The binder covered a largely basic surface of Mini-ribonuclease 3 from Eubacteriales, formed by two helical stretches and the lysine-rich loop between them. The starting design was a 76-residue minibinder that laid its own two helices against this patch.

Target sequence: MNLDIFEVLKTGLSIEDVAIDTYSPLTLAFVGDNVYELILRTKVVTDGNTAVNKLNKMTSDLACAKFQCELVNVLMDELNEEEIRVFKRGRNAKSNSKAKNASYNEYKHATGFETLIGYLYLTHNSERIFELLKIGFSKVNGENR

Starting binder sequence: QKSKEKEAKRRYQNIVEDILELEQLIKEYFKIKKAIKNGKKDGDGYTEKDLKEVAEDIKENFKDLKKSIKKFVKLQ

The two are predicted to dock like this:
């Protein structure tokens, strides 16, 4: 059974399939930012119910550009050729935004990561997103490889 | 046939995207180089490491462009 968040939304809201090659990398990152945040917040709250201020801080720490950069760096060997190409398009895209407490390079990598997430979501690859995040969180939390 | 034409269009689009990315990266390189020469500004904190990273991105993108062209030509 394939898990496909976009298919559920598409059916529920009568949305048509997208022509993915017409979307800019920053448009993909726009969607990917929110897909990642949804998964992240769900994981944080289900790991342990606690004060909302603590949940907000835990979420902020895991959603920041620095952490997203760490995630994609440990995931590079797991990405296939197409995924690497999508990530690079987002990383190399022009952006006027900058994140507090993140370097230029960290911000670029975070944008590439969000672009990849948005791409996988909109191309019906939600299970791949879950697989990558599970691997990435495991590697960043200090499991030796 | 239709699937071969669809694949050719996809490979052509990869070339176009690589060209546009290369142009953007070159613009970023000179922007960062100028910012470093003019000294650190509030909100612009670029470093020599950033400049070197963009230079490597340019080299990598050029390799990707050559590969995309080869894949397109081989399909023809």
């Amino acid at each position: 059974m394939n898990l496909d968040i976009f298919e559920v939304l598409k059916t529920g809201l009568s949305i048509e399939d997208v022509a993915i090659d017409t979307y800019s990398p920053l448009t993909l990152a726009f969607v990917g930012d929110n897909v990642y945040e949804l998964i992240l917040r769900t994981k944080v709250v289900t790991d342990g119910n606690t004060a909302v201020n603590k949940l907000n801080k835990m979420t902020s720490d895991l959603a920041c550009a620095k952490f997203q950069c760490e995630l994609v760096n440990v995931l590079m060997d797991e990405l296939n050729e197409e995924e690497i190409r999508v990530f690079k398009r987002g990383r190399n895209a022009k952006s006027n935004s900058k994140a507090k407490n993140a370097s230029y390079n960290e911000y670029k990598h975070a944008t590439g990561f969000e672009t990849l997430i948005g791409y996988l979501y909109l191309t019906h690859n939600s299970e791949r997103i879950f697989e990558l995040l599970k691997i990435g969180f495991s590697k960043v939390n200090g499991e030796n490889r | 046939q239709k699937s071969k034409e669809k694949e050719a269009k996809r490979r052509y689009q990869n070339i176009v995207e690589d060209i546009l990315e290369l142009e953007q990266l070159i613009k970023e390189y000179f922007k960062i180089k100028k910012a470093i020469k003019n000294g650190k500004k509030d909100g612009d904190g670029y470093t020599e490491k950033d400049l070197k990273e963009v230079a490597e991105d340019i080299k990598e993108n050029f390799k990707d462009l050559k590969k995309s062209i080869k894949k397109f030509v081989k399909l023809q």

Binder helix 1 ran past the target's Arg85, Arg89, Asn92 and Lys94, helix 2 faced Glu81, Lys88, Arg91 and Lys108, and both reached Tyr104. Each mutant was made from the best design so far, called the template. All structures and changes in binding described here were computed, and none was tested in the laboratory.

## Mutant 1: K27E

Lys27, on binder helix 1, had no stable contact with the target. Reversing its charge left computed binding about the same, and the template was kept. Glu27 formed a salt bridge with the target's Lys94, but such pairs may add little when water competes for both partners.

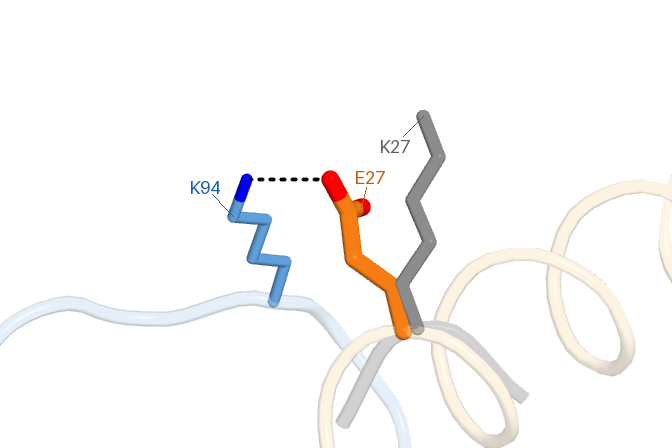
K27E beside target Lys94, with the old side chain in gray, the new one in orange and the target in blue. Throughout, dashed lines are the polar contacts of just the one model drawn; the text counts only contacts that most of the models share.

## Mutant 2: E21K, D57E

Glu21 on helix 1 rested against the target's Arg89, while Asp57 on helix 2 paired with its Arg91 and Lys108. Computed binding went down sharply. The mutant could not be placed reliably on the target, so its contacts were unknown. A lysine facing this basic surface was a plausible cause, though the mutations were not separated.

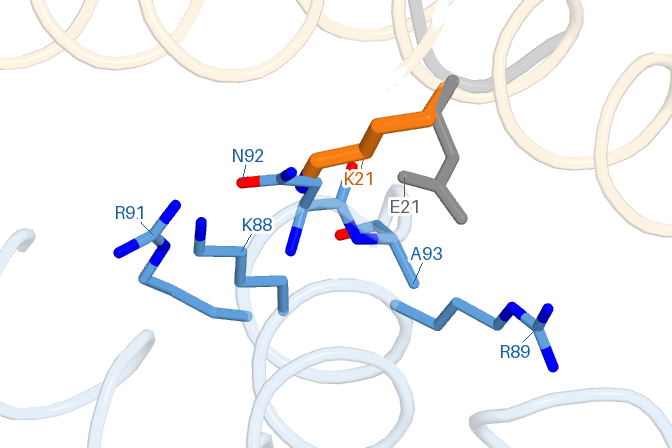
E21K, laid onto the template's pose, near target Lys88, Arg89, Arg91 and Asn92.

## Mutant 3: L25I

Leu25 of helix 1 lay against the target's Asn92. Swapping it for its isomer was expected to hurt, and no dependable pose emerged. Isoleucine branches closer to the backbone and favors helices less, so either fit or helix stability may have suffered.

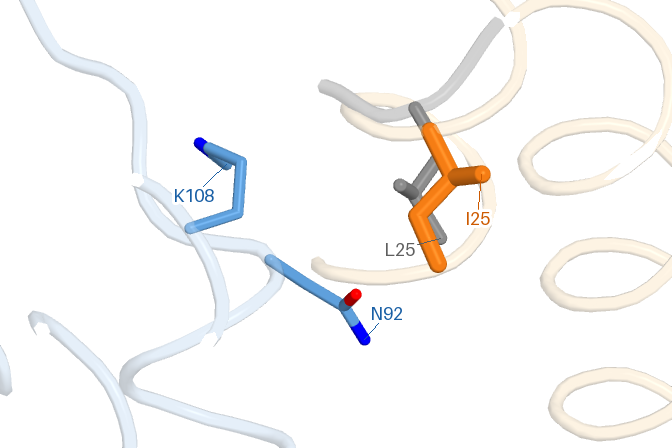
L25I with target Asn92 and Lys108.

## Mutant 4: E17A, D50P, E60K

In the template, Glu17 formed a salt bridge with target Arg89, Asp50 touched Tyr104, and Glu60 paired with Lys88 and Arg91. Replacing all three acids sent computed binding far down and left the pose uncertain. Lost charge pairs, a lysine facing basic residues and a proline within helix 2 could each have contributed.

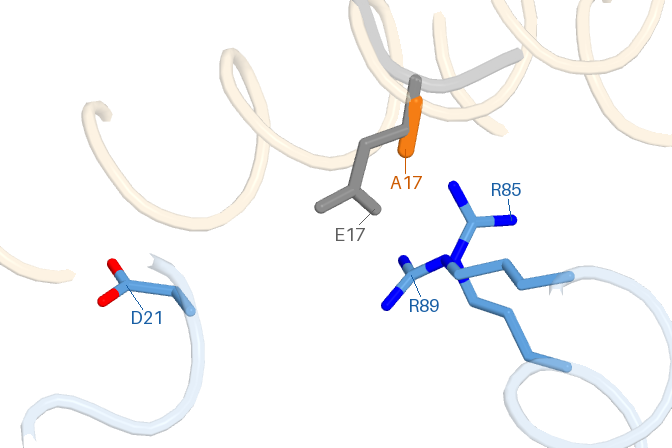
E17A, superimposed on the template's pose, with target Arg85 and Arg89.

## Mutant 5: N14Y, K27E, V54A

Asn14 on helix 1 hydrogen-bonded to the target's Arg85, Lys27 had no regular partner, and Val54 on helix 2 touched target Tyr104. Computed binding went up, and this mutant became the template.

Tyr14 kept the backbone hydrogen bond and lay against Arg85, Glu27 paired with Lys94, and Ala54 made no lasting contact. The binder's Arg11 gained a salt bridge to Glu81, while its Glu17 and Gln24 lost their packing. Aromatic rings sit well against arginine, and K27E alone had been neutral, so Tyr14 was a plausible but unproven source of the gain.

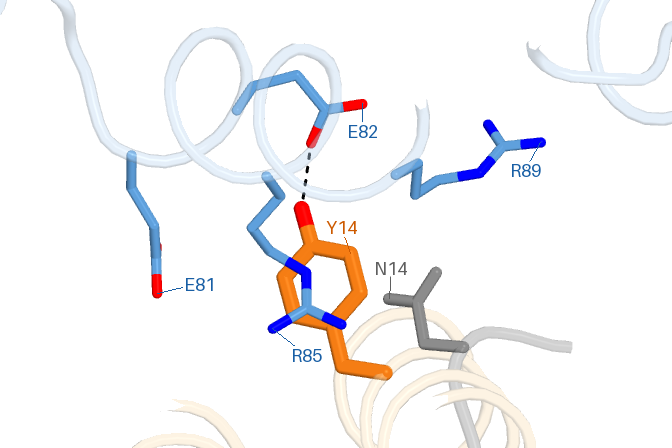
N14Y with target Glu81, Glu82, Arg85 and Arg89.

## Mutant 6: R11N, E28L, K71H

The binder's Arg11 and Lys71 both paired with target Glu81, and its Glu28 hydrogen-bonded to Tyr104. Together the mutations were expected to hurt. Neither Asn11 nor His71 held on to the target, and Leu28 touched Tyr104 without bonding to it. These polar losses probably outweighed a new hydrogen bond from binder Gln24 to the Lys94 backbone.

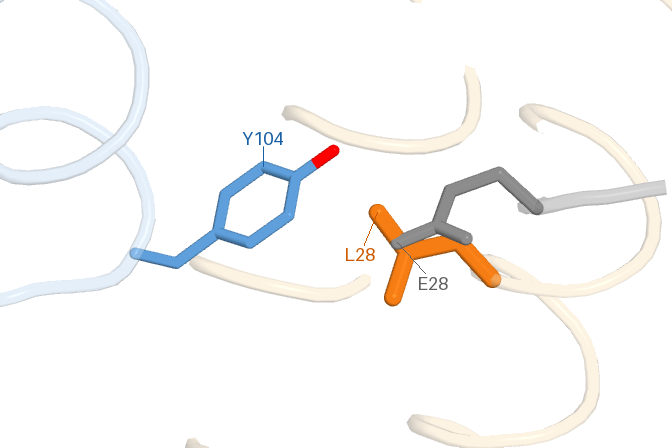
E28L next to target Tyr104.

## Mutant 7: E28W, D64H

This pair replaced Glu28, the hydrogen-bond partner of target Tyr104, and Asp64, which linked helix 2 to target Lys88 through a salt bridge. A large drop in computed binding followed. With no trustworthy pose, crowding by the tryptophan and the loss of negative charge remained only possible explanations.

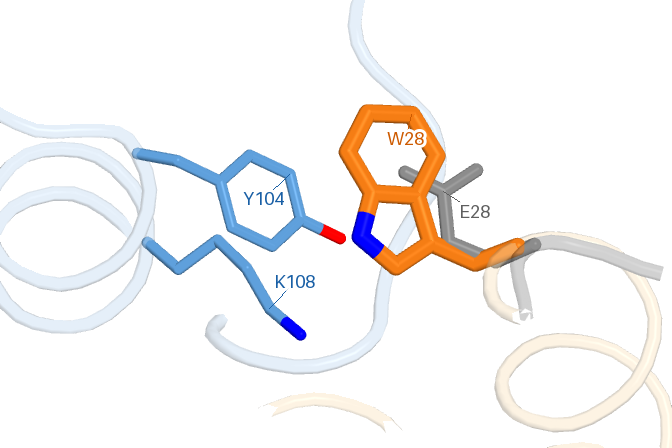
E28W, laid onto the template's pose, with target Tyr104 and Lys108.

## Mutant 8: L25W, D44W, E53Q

Leu25 and Glu53 contacted the target's Asn92 and Asn105, respectively, and Asp44 in the binder's loop grazed Lys98. Computed binding went down.

Trp25 hydrogen-bonded to Asn92 and reached Lys108, and Trp44 spread over Ser97, Lys98, Tyr104 and Tyr107. However, Gln53 hardly met Asn105, and binder Glu21 no longer rested on Arg89. The added bulk may have disturbed the fit elsewhere, but the contacts gave no clear explanation.

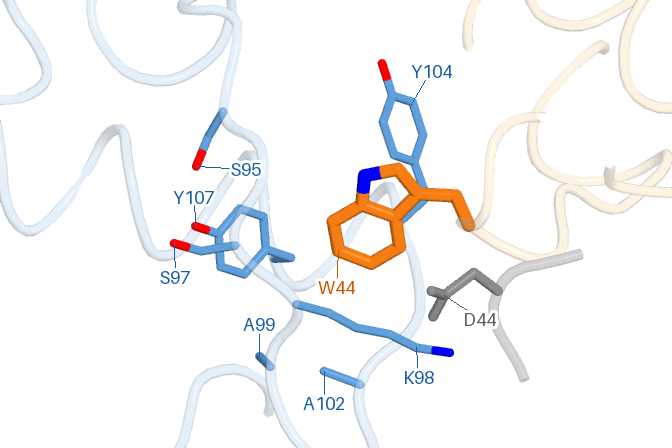
D44W among target Ser97, Lys98, Tyr104 and Tyr107.

## Mutant 9: E21K, Y46W

Glu21 lay against target Arg89, and the binder's loop residue Tyr46 against target Tyr104. Changing both was expected to hurt. Lys21 touched Asn92 but sat near the positive Arg85, while Trp46 contacted Lys98 and Tyr104. Repulsion at position 21 was a likely liability, apparently not offset by new polar contacts from the binder's Glu17, Gln24 and Glu28.

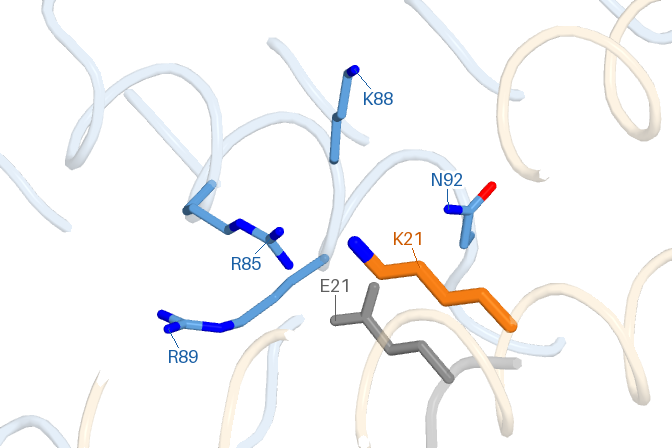
E21K with target Arg85, Lys88, Arg89 and Asn92.

## Mutant 10: E21D

Here Glu21, which leaned on the target's Arg89, was shortened by one methylene group. Computed binding went up, and the mutation was carried forward.

Asp21 formed a salt bridge with Arg89 and fitted against both Arg89 and Asn92. Nearby, binder Glu17 regained its packing against Arg89, and Gln24 hydrogen-bonded to the Lys94 backbone. As the only mutation, E21D accounted for the gain, probably because the shorter side chain put the same charge in a better place.

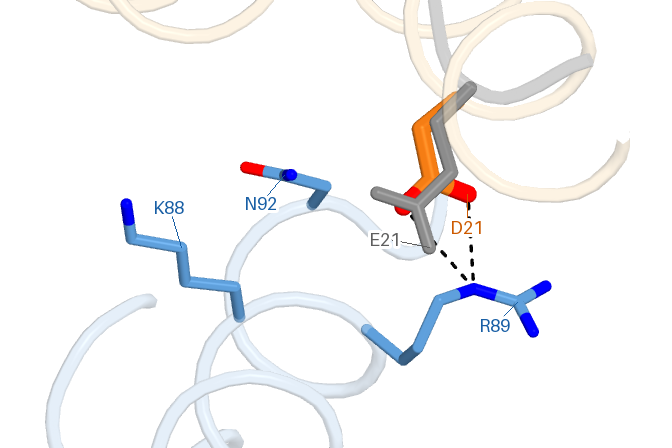
E21D with target Lys88, Arg89 and Asn92.

## Mutant 11: E17D, D57F

In this template, Glu17 paired with the target's Arg85 and Arg89, whereas Asp57 only brushed Tyr104 and Lys108. The combination was expected to help and became the new template.

Asp17 kept the salt bridge to Arg89, and Phe57 settled among Arg91, Tyr104, Asn105, Lys108 and His109. The binder's Asp21 and Glu28 also gained hydrogen bonds. Aromatic rings and the hydrocarbon stems of arginine and lysine can make a nonpolar niche within a charged surface, which probably suited phenylalanine, although its effect was not separated from that of E17D.

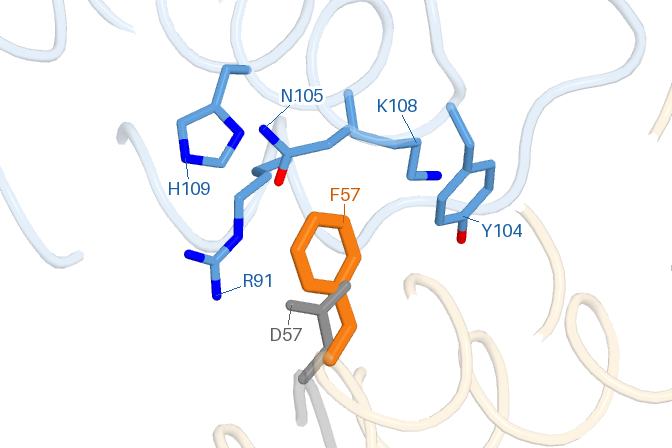
D57F among target Arg91, Tyr104, Asn105, Lys108 and His109.

## Mutant 12: E53T, N61T

On helix 2, Glu53 touched the target's Asn105 and hydrogen-bonded to its backbone, while Asn61 scarcely reached Asn92. With threonine at both positions, computed binding went up, and both entered the template.

Thr53 nestled against Tyr104 and Asn105, and Thr61 hydrogen-bonded to Asn92. Binder Asp50 lost its bond to the Tyr104 backbone, and Phe57 its contact with Asn105. The compact threonines may have fitted well enough to repay those losses.

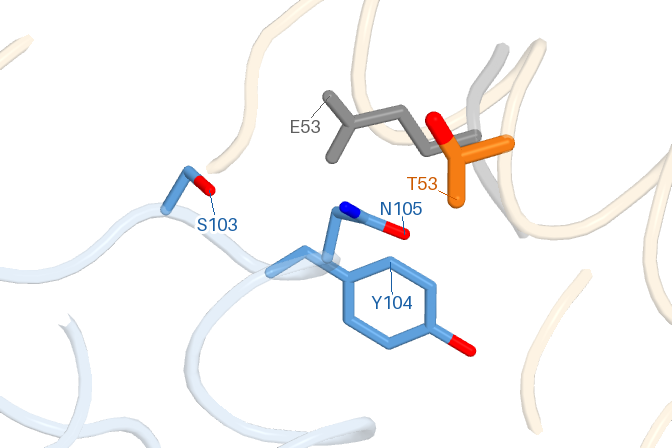
E53T beside target Ser103, Tyr104 and Asn105.

## Mutant 13: F57Y, K71E

Phe57 sat among the target's Arg91, Tyr104, Lys108 and His109, and Lys71 paired with Glu81. Computed binding was essentially unchanged, so the template stayed. Tyr57 kept the ring's contacts and added hydrogen bonds to Asn105 and His109, while Glu71 lost the salt bridge. A gain and a loss may have cancelled, or neither may have mattered much.

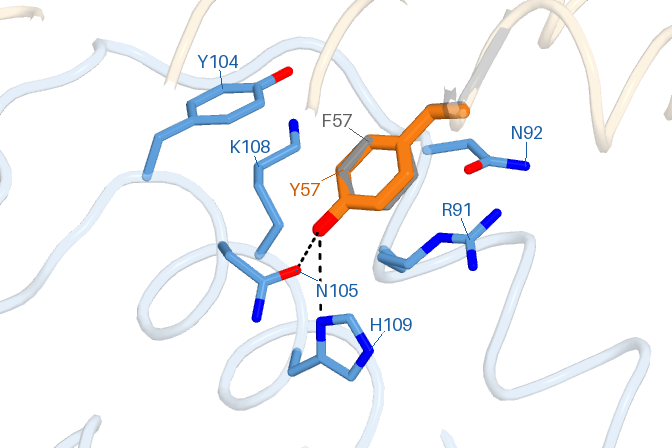
F57Y with target Arg91, Tyr104, Asn105, Lys108 and His109.

## Mutant 14: Y46Q, F57W, E60S

Tyr46 now rested on target Lys98, Phe57 filled the niche beside Tyr104, and Glu60 bridged Lys88 and Arg91. This set was expected to hurt.

Trp57 still occupied the niche, but Gln46 lost contact and Ser60 only skimmed Arg91. The binder's Asp50, Thr53 and Thr61 also lost interactions. Removing Glu60's charge was a plausible cost, and the larger ring may have shifted helix 2.

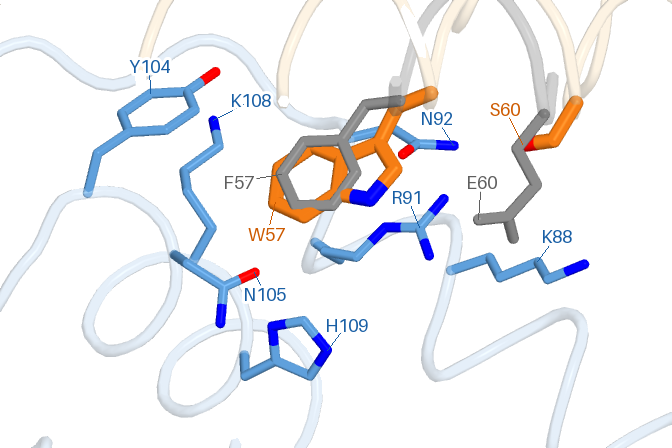
F57W and E60S with target Lys88, Arg91, Tyr104, Lys108 and His109.

## Mutant 15: E28Q

Glu28 hydrogen-bonded to the target's Tyr104 and the Ser95 backbone, and formed a salt bridge with Lys108. Its neutral counterpart made no real difference to computed binding and was not adopted. Gln28 hydrogen-bonded to Tyr104, Lys108 and the Asn92 backbone, suggesting that hydrogen bonding mattered more here than charge.

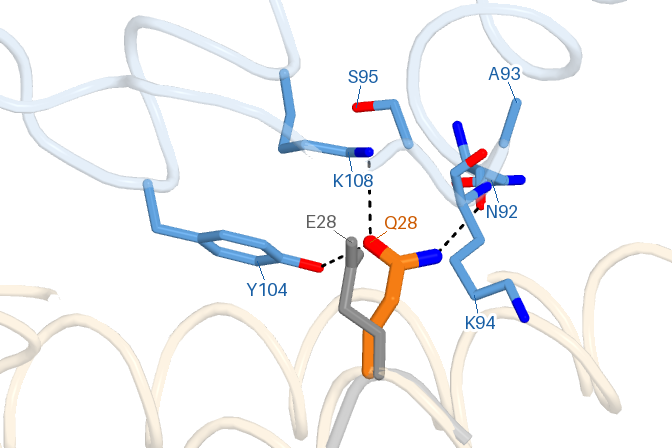
E28Q with target Asn92, Lys94, Ser95, Tyr104 and Lys108.

## Mutant 16: L25S, F57V

Leu25 covered the target's Asn92, and Phe57 lay against Arg91, Tyr104, Lys108 and His109. When both were made smaller, computed binding went down steeply. Ser25 had no stable contact, Val57 touched only Asn92, and binder Asp21 lost its hold on Asn92. The pair had probably stripped much of the nonpolar packing from the middle of the interface.

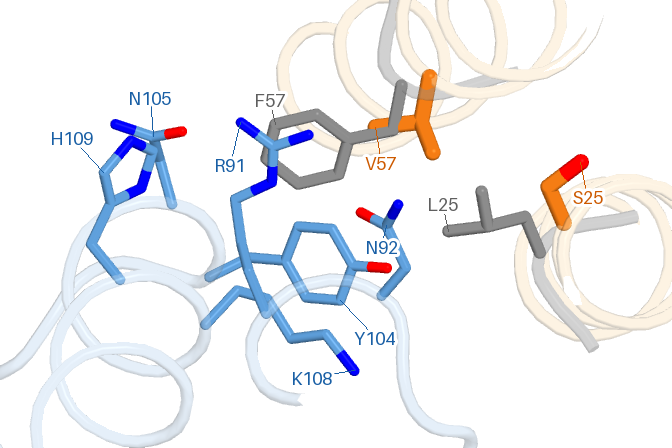
F57V and L25S with target Arg91, Asn92, Tyr104, Lys108 and His109.

## Mutant 17: Y14K, D21E

Tyr14 lay along target Arg85, and Asp21 engaged Arg89 and Asn92. The two mutations brought computed binding down. Lys14 made only glancing contact with Arg85, and Glu21 kept the hydrogen bond to Asn92 but not the salt bridge to Arg89. The binder's Arg10 and Arg11 also let go of Glu81. This fitted the earlier preference for aspartate at 21, though a lysine beside Arg85 may have shared the blame.

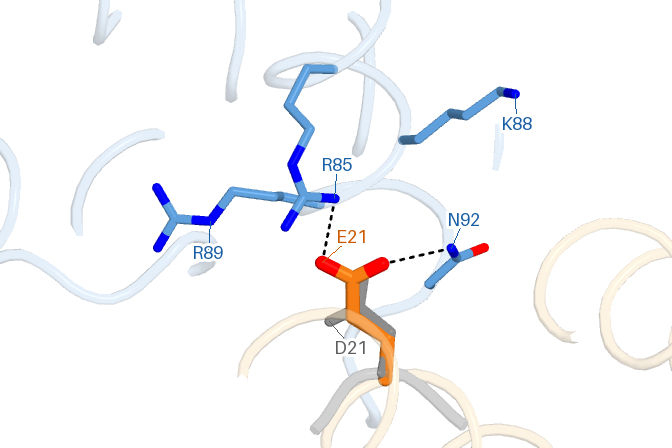
D21E with target Arg85, Lys88, Arg89 and Asn92.

## Mutant 18: E27I

Glu27 formed a salt bridge with the target's Lys94. Computed binding held about level with isoleucine in its place, and the template was retained. Ile27 leaned against Lys94 instead. Since the earlier exchange of lysine for glutamate had also been neutral, this position appeared tolerant.

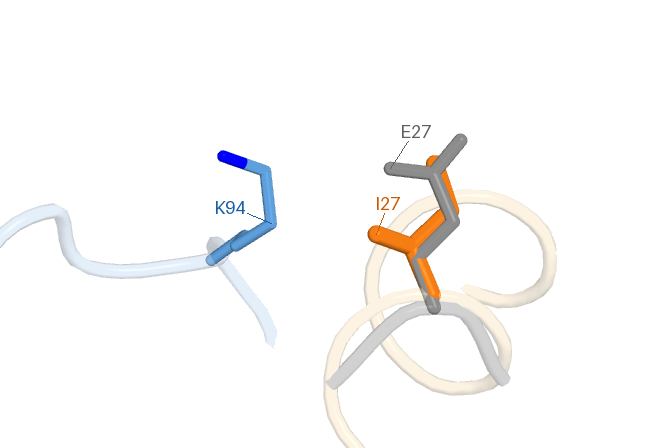
E27I beside target Lys94.

## The resulting design

Mutant 12 was the best design overall, with computed binding far above that of the start. It carried N14Y, E17D, E21D, K27E, E53T, V54A, D57F and N61T, and its interface was predicted with confidence.

Final binder sequence: QKSKEKEAKRRYQYIVDDILDLEQLIEEYFKIKKAIKNGKKDGDGYTEKDLKTAAEFIKETFKDLKKSIKKFVKLQ

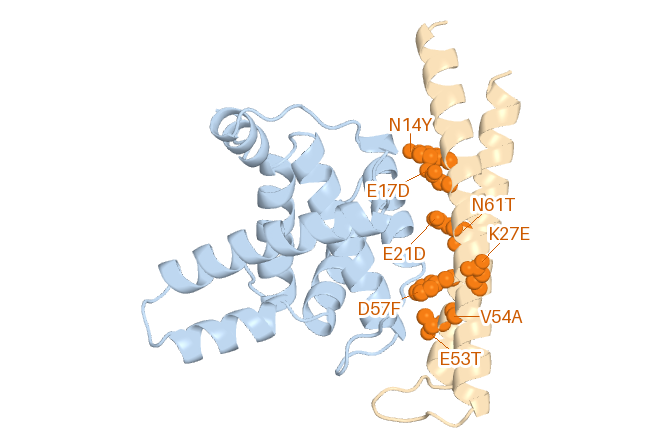
The whole final complex, with the target in pale blue, the binder in pale orange and the side chains that differ from the start as orange spheres.

## What the target wanted from a binder

The predictions favored acids facing the target's basic residues: binder Asp17, Asp18 and Asp21 toward Arg85 and Arg89, and Glu60 and Asp64 toward Lys88 and Arg91. The clearest single gain came from aspartate over glutamate at 21. At the target's Glu81 the pattern reversed, with binder Arg10, Arg11 and Lys71 supplying positive charge.

For packing, they favored leucine at binder position 25 against Asn92, phenylalanine or tyrosine at 57 in the niche beside Tyr104, and tyrosine at 14 against Arg85. Threonines suited 53 and 61, although the evidence at 14, 53, 57 and 61 came only from combined mutations. Position 28 accepted either glutamate or glutamine as a hydrogen-bonding partner, and 27 tolerated varied side chains.

The predictions disfavored isoleucine at 25, along with combinations that put lysine at 14, 21 or 60, proline in helix 2, bulky hydrophobic residues at 28, or small side chains at 25 and 57. None of the mutants that added tryptophan raised computed binding, even where the new ring touched more of the target.